The starting design was a 70-residue, four-helix minibinder directed against a segment of the bacterial long-chain-fatty-acid–CoA ligase FadD13. All structures and binding outcomes described here were computed rather than measured.

Target sequence: MEDFLYTNAKIKDAAAIGIPDDRLGEIVTVVVELKPGETMTEEEVIKFCEPLPRYKRPRKVFFGDVPRNPTGKIEKPKLRKQYSGMEEAFKIK

Starting binder sequence: QNYFYYFQDIFNRLRAGEGEEETLKEVRERVKNDPDFKELLIKFIDFARNNYSAKEWERVARQLRKILNQ

Here is the predicted structure of the unmutated complex.
Amino acid sequence: MEDFLYTNAKIKDAAAIGIPDDRLGEIVTVVVELKPGETMTEEEVIKFCEPLPRYKRPRKVFFGDVPRNPTGKIEKPKLRKQYSGMEEAFKIK
Amino acid sequence: QNYFYYFQDIFNRLRAGEGEEETLKEVRERVKNDPDFKELLIKFIDFARNNYSAKEWERVARQLRKILNQ
Repeated sequence: MEDFLYTNAKIKDAAAIGIPDDRLGEIVTVVVELKPGETMTEEEVIKFCEPLPRYKRPRKVFFGDVPRNPTGKIEKPKLRKQYSGMEEAFKIK
Repeated sequence: QNYFYYFQDIFNRLRAGEGEEETLKEVRERVKNDPDFKELLIKFIDFARNNYSAKEWERVARQLRKILNQ
């Protein structure tokens, strides 16, 4: 998924992570870092990923920075911590 | 409804400079008419400041805080 997303001219970086979900256990989520001045919606990212096998397609899309450590590896534990529970915090009852 | 995705869209529009005045007008109206929207926008701006490092996101956060202080 990440390498496929890198082919999009608007995307600077991308990170695929699993986020806990009460119903589905863990859902495939992507954090997309857009190039400066570029814009995409969640729907556009999901549509871009439609050629991928179903299990590789993101169910959720967040936009933000993709942190990397000094060796160049994506800091996925940090991203999971940042985005876990954030959707629930912004729901209206 | 989940305001997180709506706030992401607002930030992305303002970051890109697309329809900036229209977007800010939309936010002003919602802030006046929806106390839950206002409260959650404040929370989202704090999230963005703590988790985004790009200057473009910081600029957008300042624009939105200006609305919230009105």

The binder met the target mainly through its first and third helices. Binder Phe4, Phe7, Leu40, Lys43 and Phe44 surrounded target Phe90, while binder Phe4 and Phe47 lay against target Tyr83 and Met86. Binder Gln8 hydrogen-bonded to the backbone of a target strand at Val61 and Phe63. Further along, binder Arg15, Ala16 and Glu18 faced the target loop running from Lys35 to Thr41, and binder Tyr52 and Ser53 reached target Gly64 and Asp65.

## Trial 1: N2Q/K43I

N2Q/K43I ranked lower than the starting design and was dropped. Binder Asn2 had hydrogen-bonded to the backbone of target Glu87, and both replaced residues had touched target Phe90. A longer amide or a branched side chain may have fitted less well, but the variant could not be placed reliably.

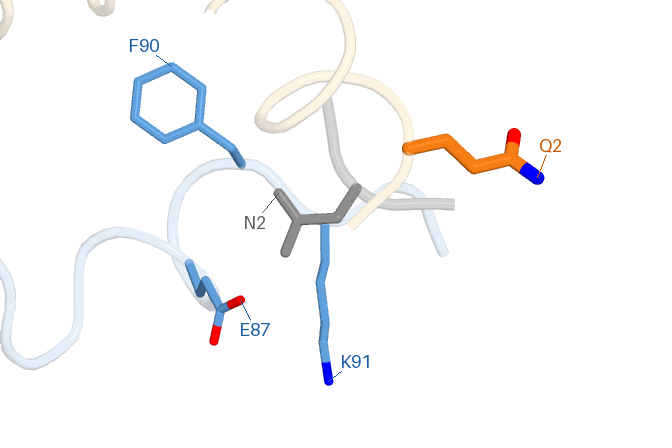
N2Q is overlaid on the earlier design's pose, with the old side chain gray, the new one orange, and target Glu87, Phe90 and Lys91 blue. In every panel, a dashed line is a polar contact in that particular model; a bond that most other predictions lack is treated as absent in the text.

## Trial 2: N2R/K43M

N2R/K43M was predicted to be neutral, and the starting design was retained. Methionine may mimic the unbranched stem of binder Lys43 against target Phe90 better than isoleucine does, although no dependable pose was available to support this.

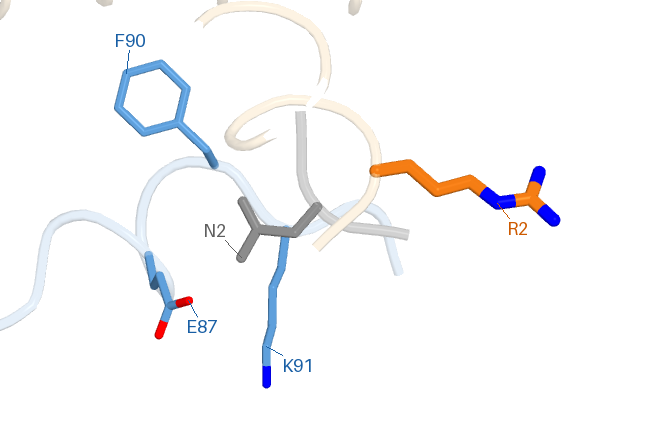
N2R is overlaid on the earlier pose beside target Glu87, Phe90 and Lys91.

## Trial 3: R15Q/Y52L

Predicted binding was reduced by R15Q/Y52L, which was not kept. Binder Arg15 had hydrogen-bonded to the target backbone at Lys35 and Glu38, and binder Tyr52 had done so at Phe63. Glutamine has less reach and leucine lacks a hydroxyl, so these bonds may have been lost, though the new pose was uncertain.

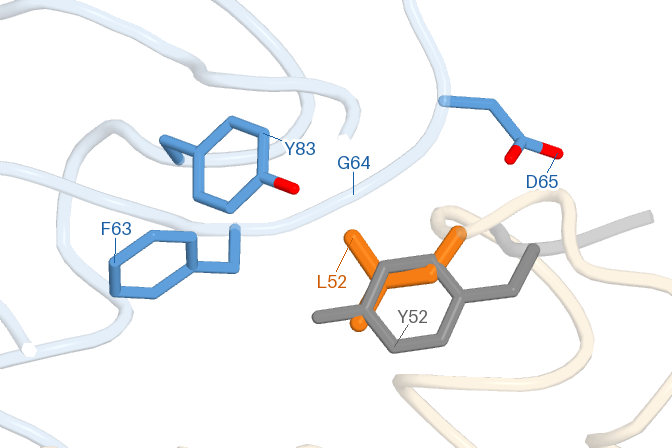
Y52L is superimposed on the earlier pose near target Phe63, Gly64, Asp65 and Tyr83.

## Trial 4: N12V/E18K

N12V/E18K ranked far higher and became the best design so far. Binder Val12 kept the contact that asparagine had made with target Phe63 and added target Thr39. Binder Lys18 hydrogen-bonded to the backbone of target Gly37, whereas the glutamate had rested on Thr39. Nearby, binder Arg15 exchanged target Glu38 for Leu34 as a backbone partner.

Valine plausibly suited the nonpolar ring of target Phe63, and lysine the surroundings of acidic target Glu38, but their contributions could not be separated.

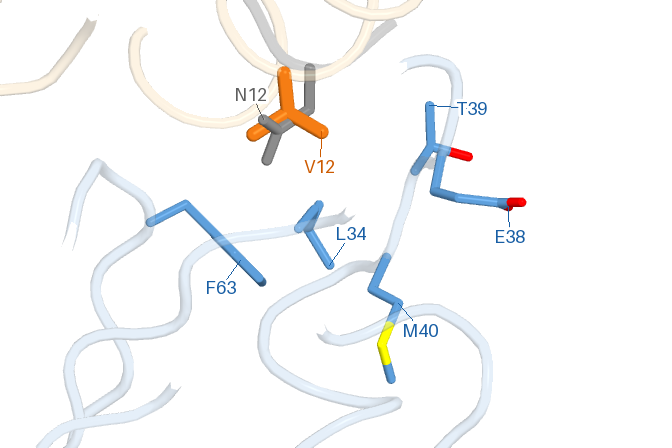
N12V is shown with target Leu34, Glu38, Thr39, Met40 and Phe63.

## Trial 5: Y3I/Q8L

The calculation strongly disfavored Y3I/Q8L, and the Trial 4 design stood. Binder Tyr3 had leaned on target Ile92 and shared a main-chain hydrogen bond with target Phe90. Leucine cannot reproduce the bonds from binder Gln8 to the backbone of target Val61 and Phe63, which is a plausible cause, although neither replacement was tested alone and no reliable pose emerged.

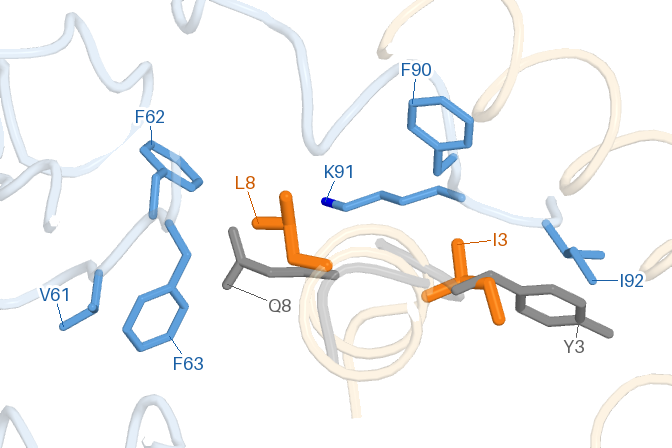
Y3I/Q8L is laid onto the earlier pose with target Val61 to Phe63 and Phe90 to Ile92.

## Trial 6: D9P/A16L

D9P/A16L was predicted to be highly damaging and was discarded. Binder Asp9 had only grazed target Thr41, while binder Ala16 had sat against target Gly37. Proline may have disrupted the first helix and leucine may have crowded the target loop, but the variant's placement was too uncertain to tell.

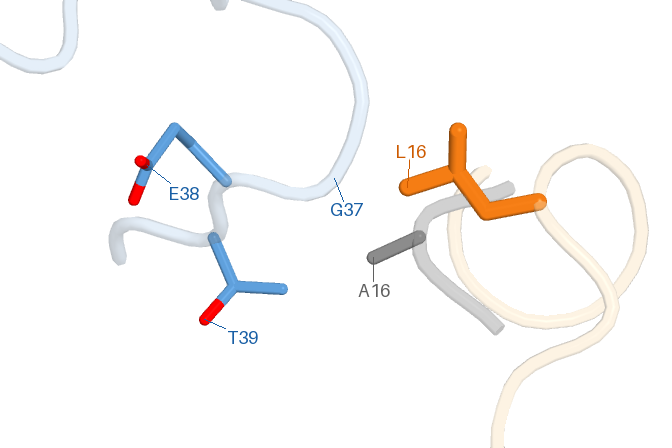
A16L is shown beside target Gly37, Glu38 and Thr39.

## Trial 7: F4H/A16S

F4H/A16S ranked lower than the best design so far and was set aside. Binder His4 kept the same target neighbors (Phe62, Met86, Glu87 and Phe90), and binder Ser16 still touched target Gly37. The contacts therefore did not explain the result, though burying more polar side chains without new hydrogen bonds may have carried a cost.

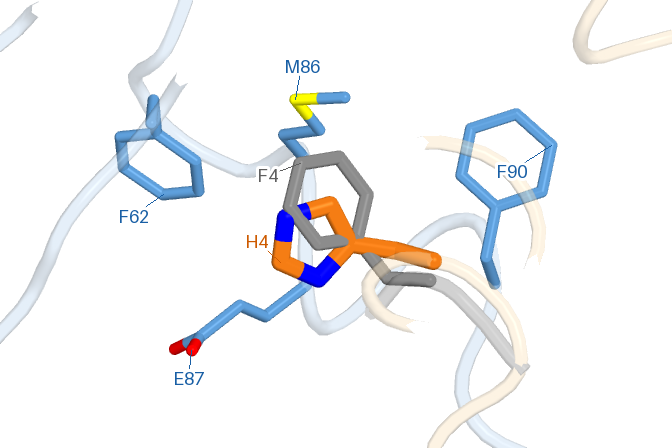
F4H is shown among target Phe62, Met86, Glu87 and Phe90.

## Trial 8: Y5N/E29R

Predicted binding was improved by Y5N/E29R, and both replacements were carried forward. Binder Tyr5 had lain against target Glu42 and Glu87 and hydrogen-bonded to the latter. Asn5 instead bonded to target Glu42 and Lys60, an oppositely charged pair that may suit an amide able both to donate and to accept hydrogen bonds.

Binder Gln1 and Asn2 lost their bonds to the target backbone. Binder position 29, in the second helix, had no persistent target contact before or after, but an indirect contribution remained possible.

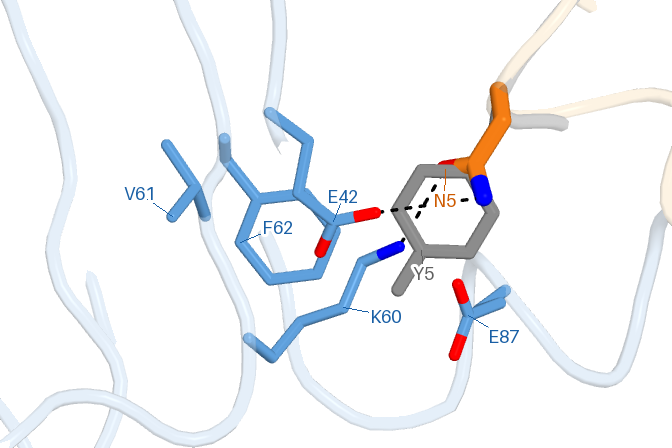
Y5N is shown with target Glu42, Lys60, Val61, Phe62 and Glu87.

## Trial 9: Q1S/F4Y

Q1S/F4Y was predicted to be beneficial and gave the best design so far. Binder Ser1 formed a main-chain hydrogen bond with target Ile92, which the glutamine had only brushed. Binder Tyr4 kept the target neighbors of the phenylalanine, with no hydrogen bond evident for its hydroxyl.

Elsewhere, binder Lys43 and Asn51 gained bonds to the target's Ala89 backbone and Tyr83, respectively, while binder Arg15 and Tyr52 lost theirs to the target backbone at Lys35 and Phe63. The gain could not be assigned to either replacement.

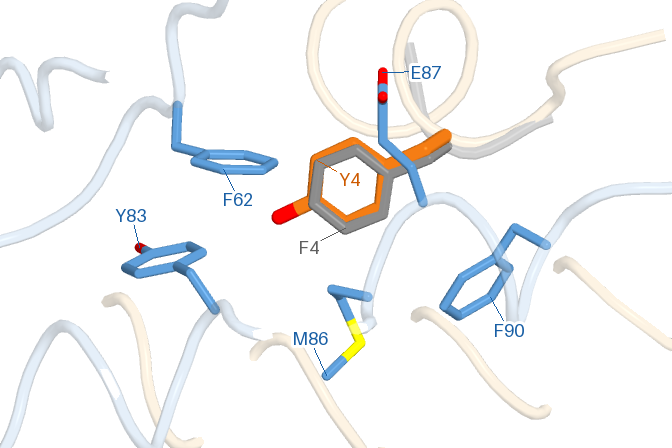
F4Y is shown among target Phe62, Tyr83, Met86, Glu87 and Phe90.

## Trial 10: E39R/N51M

E39R/N51M left predicted binding essentially unchanged and was not adopted. Binder Met51 gave up the asparagine's hydrogen bonds to target Gln82 and Tyr83, but still lay against Tyr83 and kept a main-chain bond to target Asp65. Nonpolar contact may have offset the loss. Binder Arg39 scarcely reached target Ile92.

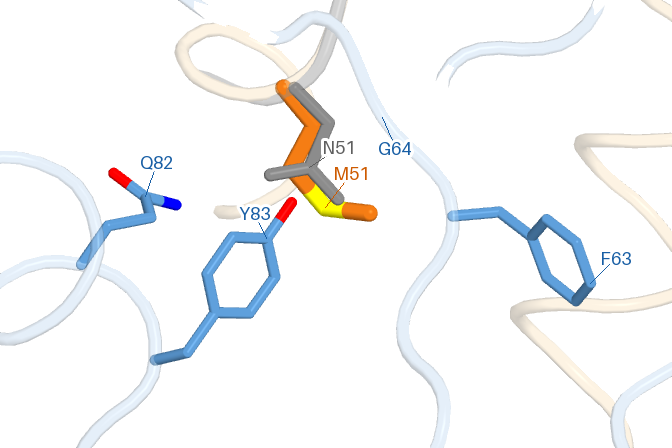
N51M is shown near target Phe63, Gly64, Gln82 and Tyr83.

## Trial 11: Y4F/L40A

Y4F/L40A ranked far lower, leaving the Trial 9 design in place. Binder Leu40 had covered target Phe90 and Ile92, whereas alanine only skimmed Phe90. Binder Phe4 lacked the tyrosine's contact with target Glu87, and a salt bridge from binder Lys18 to target Glu38 also disappeared. Thinner packing around target Phe90 probably added to any cost of removing the hydroxyl.

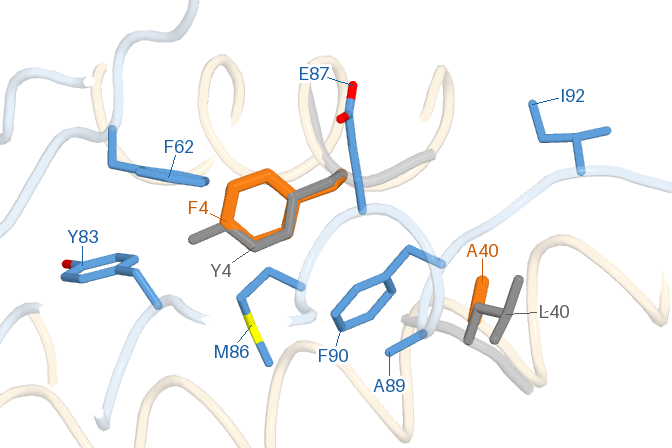
Y4F/L40A is shown with target residues including Phe62, Met86, Glu87, Phe90 and Ile92.

## Trial 12: L40K/N51H

L40K/N51H was predicted to be tolerated, without a gain, and was not kept. Binder Lys40 stayed against target Phe90 and traded contact with target Ile92 for a hydrogen bond to the neighboring Lys91 backbone. Its long aliphatic stem may have substituted for leucine as alanine could not. Binder His51, like methionine, retained the packing against target Tyr83 and the main-chain bond to Asp65.

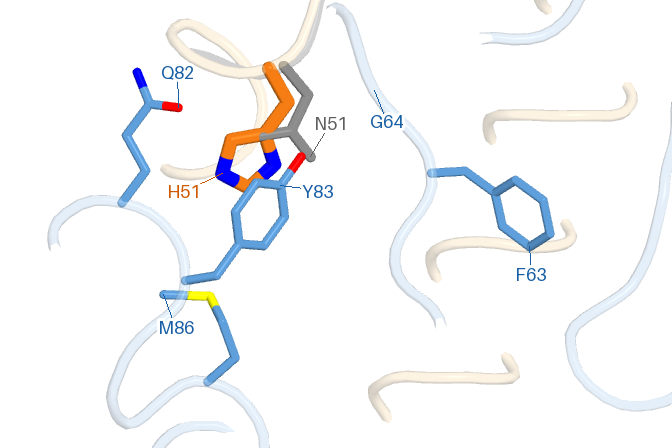
N51H is shown with target Phe63, Gly64, Gln82, Tyr83 and Met86.

## Trial 13: F47A/N51M

The calculation favored F47A/N51M, which became the best design so far. Binder Phe47 had contacted target Gln82, Tyr83 and Met86, of which alanine kept only Met86. One helical turn away, binder Met51 replaced the asparagine's side-chain hydrogen bonds with packing that spanned target Tyr83 and Met86.

With binder Phe47 present in Trial 10, Met51 had not reached target Met86 and the outcome had been neutral. Removing the ring may therefore have made room for the methionine, although F47A was never tested alone.

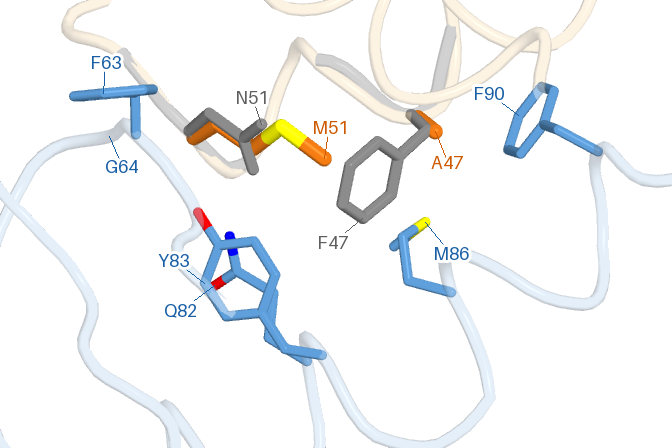
F47A/N51M is shown with target Phe63, Gly64, Gln82, Tyr83, Met86 and Phe90.

## Trial 14: N50G/E56D

N50G/E56D ranked about level with the Trial 13 design, which was retained. Binder position 50 made only glancing contact with target Gln82 as either residue. Shortening binder Glu56 withdrew a negative charge from beside target Asp65, but any relief was apparently small or was offset by placing glycine in a helix.

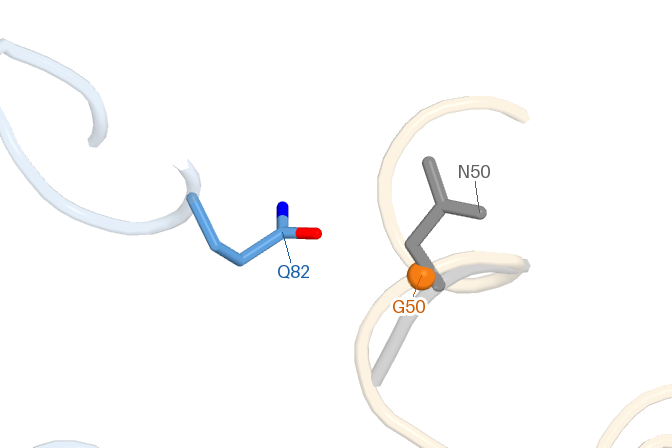
N50G is shown beside target Gln82.

## Trial 15: K32R/D46E

K32R/D46E was predicted to be neutral and was not carried forward. Both replacements preserved charge, at positions in the binder's second and third helices that had no lasting target contact before or after.

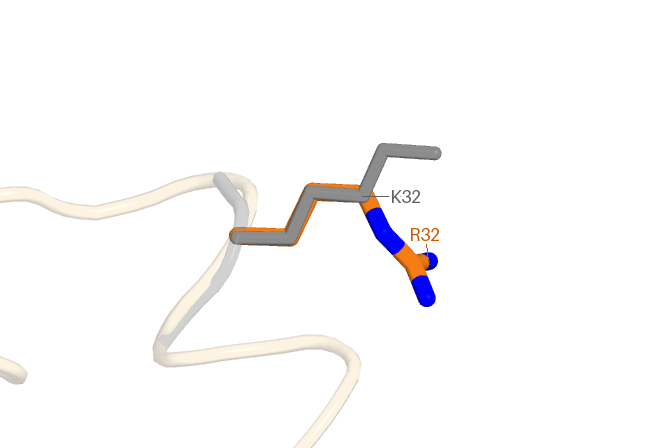
K32R is shown with no target residue near enough to be drawn.

## Trial 16: Y4E/Y52R

Predicted binding was greatly reduced by Y4E/Y52R, and the pair was rejected. Glutamate at binder position 4 would remove the ring from among target Phe62, Met86 and Phe90 and bring a like charge toward target Glu87. Arginine may also have disturbed the contact of binder position 52 with target Gly64. Both explanations remained tentative without a trustworthy pose.

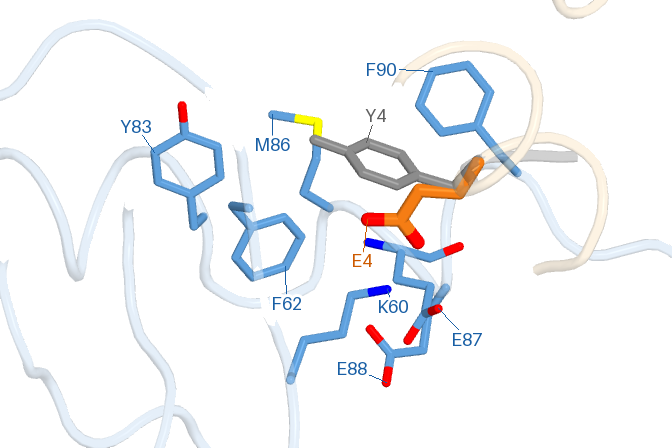
Y4E is overlaid on the earlier pose among target residues including Phe62, Met86, Glu87 and Phe90.

## Trial 17: Y4F/Y52S

Y4F/Y52S was predicted to be deleterious and was dropped. Binder Phe4 kept the tyrosine's target neighbors, while binder Ser52 lost the packing against target Gly64 and hardly reached Asp65. The contacts pointed to position 52, but the missing hydroxyl at position 4 may also have mattered.

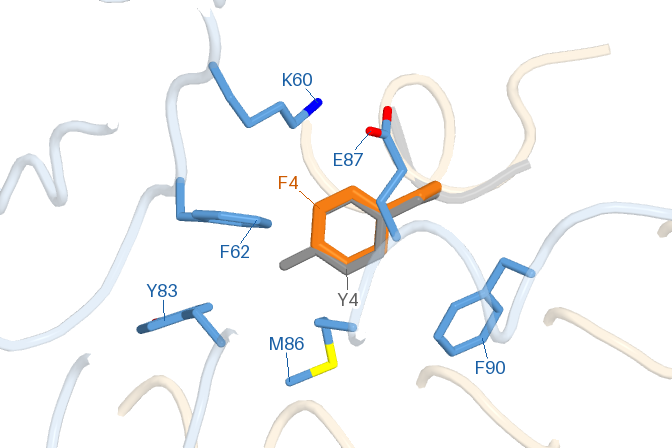
Y4F is shown with target Lys60, Phe62, Tyr83, Met86, Glu87 and Phe90.

## Trial 18: E56D/L68I

With E56D/L68I, predicted binding was about the same, and the best design so far stood. Binder Asp56 again stayed clear of target Asp65, and binder position 68, also in the fourth helix, had no stable target contact. Together with Trial 14, this suggested that the repulsion from binder Glu56 was minor.

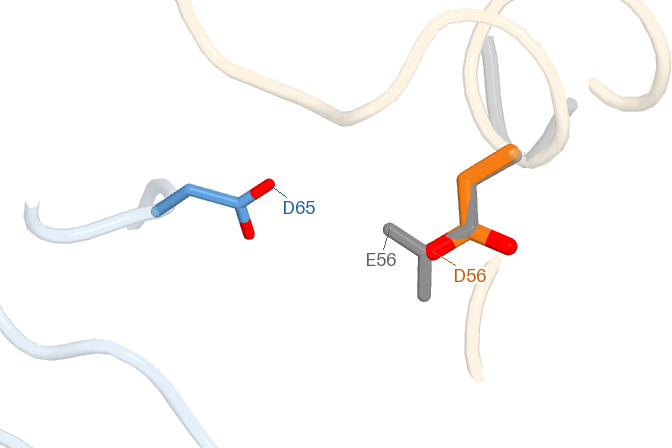
E56D is shown beside target Asp65.

## The final design

The Trial 13 design was the best overall, carrying Q1S/F4Y/Y5N/N12V/E18K/E29R/F47A/N51M. It ranked far higher than the starting design, and its interface was predicted with confidence.

Final binder sequence: SNYYNYFQDIFVRLRAGKGEEETLKEVRRRVKNDPDFKELLIKFIDAARNMYSAKEWERVARQLRKILNQ

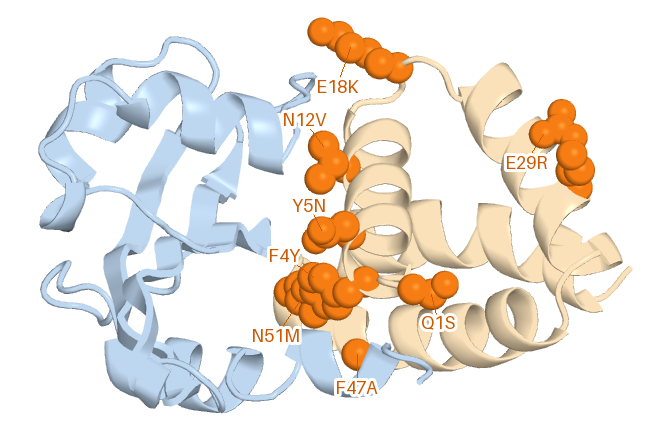
The whole final complex is shown with the target pale blue, the binder pale orange, and side chains that differ from the start as orange spheres.

Because replacements came in pairs, preferences at single positions remained inferences. The predictions favored a binder that enclosed target Phe90 with tyrosine at position 4 and a long side chain, leucine or lysine, at position 40, supported by its own Phe7, Lys43 and Phe44. Over target Tyr83 and Met86 they favored a small binder residue at 47 together with a flexible, nonpolar methionine at 51, while binder Tyr52 covered target Gly64.

Along the target strand, the favored design used amides: binder Asn5 for target Glu42 and Lys60, and binder Gln8 for the backbone. Toward the target loop around Gly37, it presented nonpolar Val12, small Ala16, and positively charged Arg15 and Lys18.

The predictions disfavored variants that put histidine or glutamate at binder position 4, proline in the first helix or alanine at 40, as well as those that replaced binder Gln8, Arg15, Ala16 or Tyr52. Conservative replacements at or beyond the edge of the interface made little predicted difference.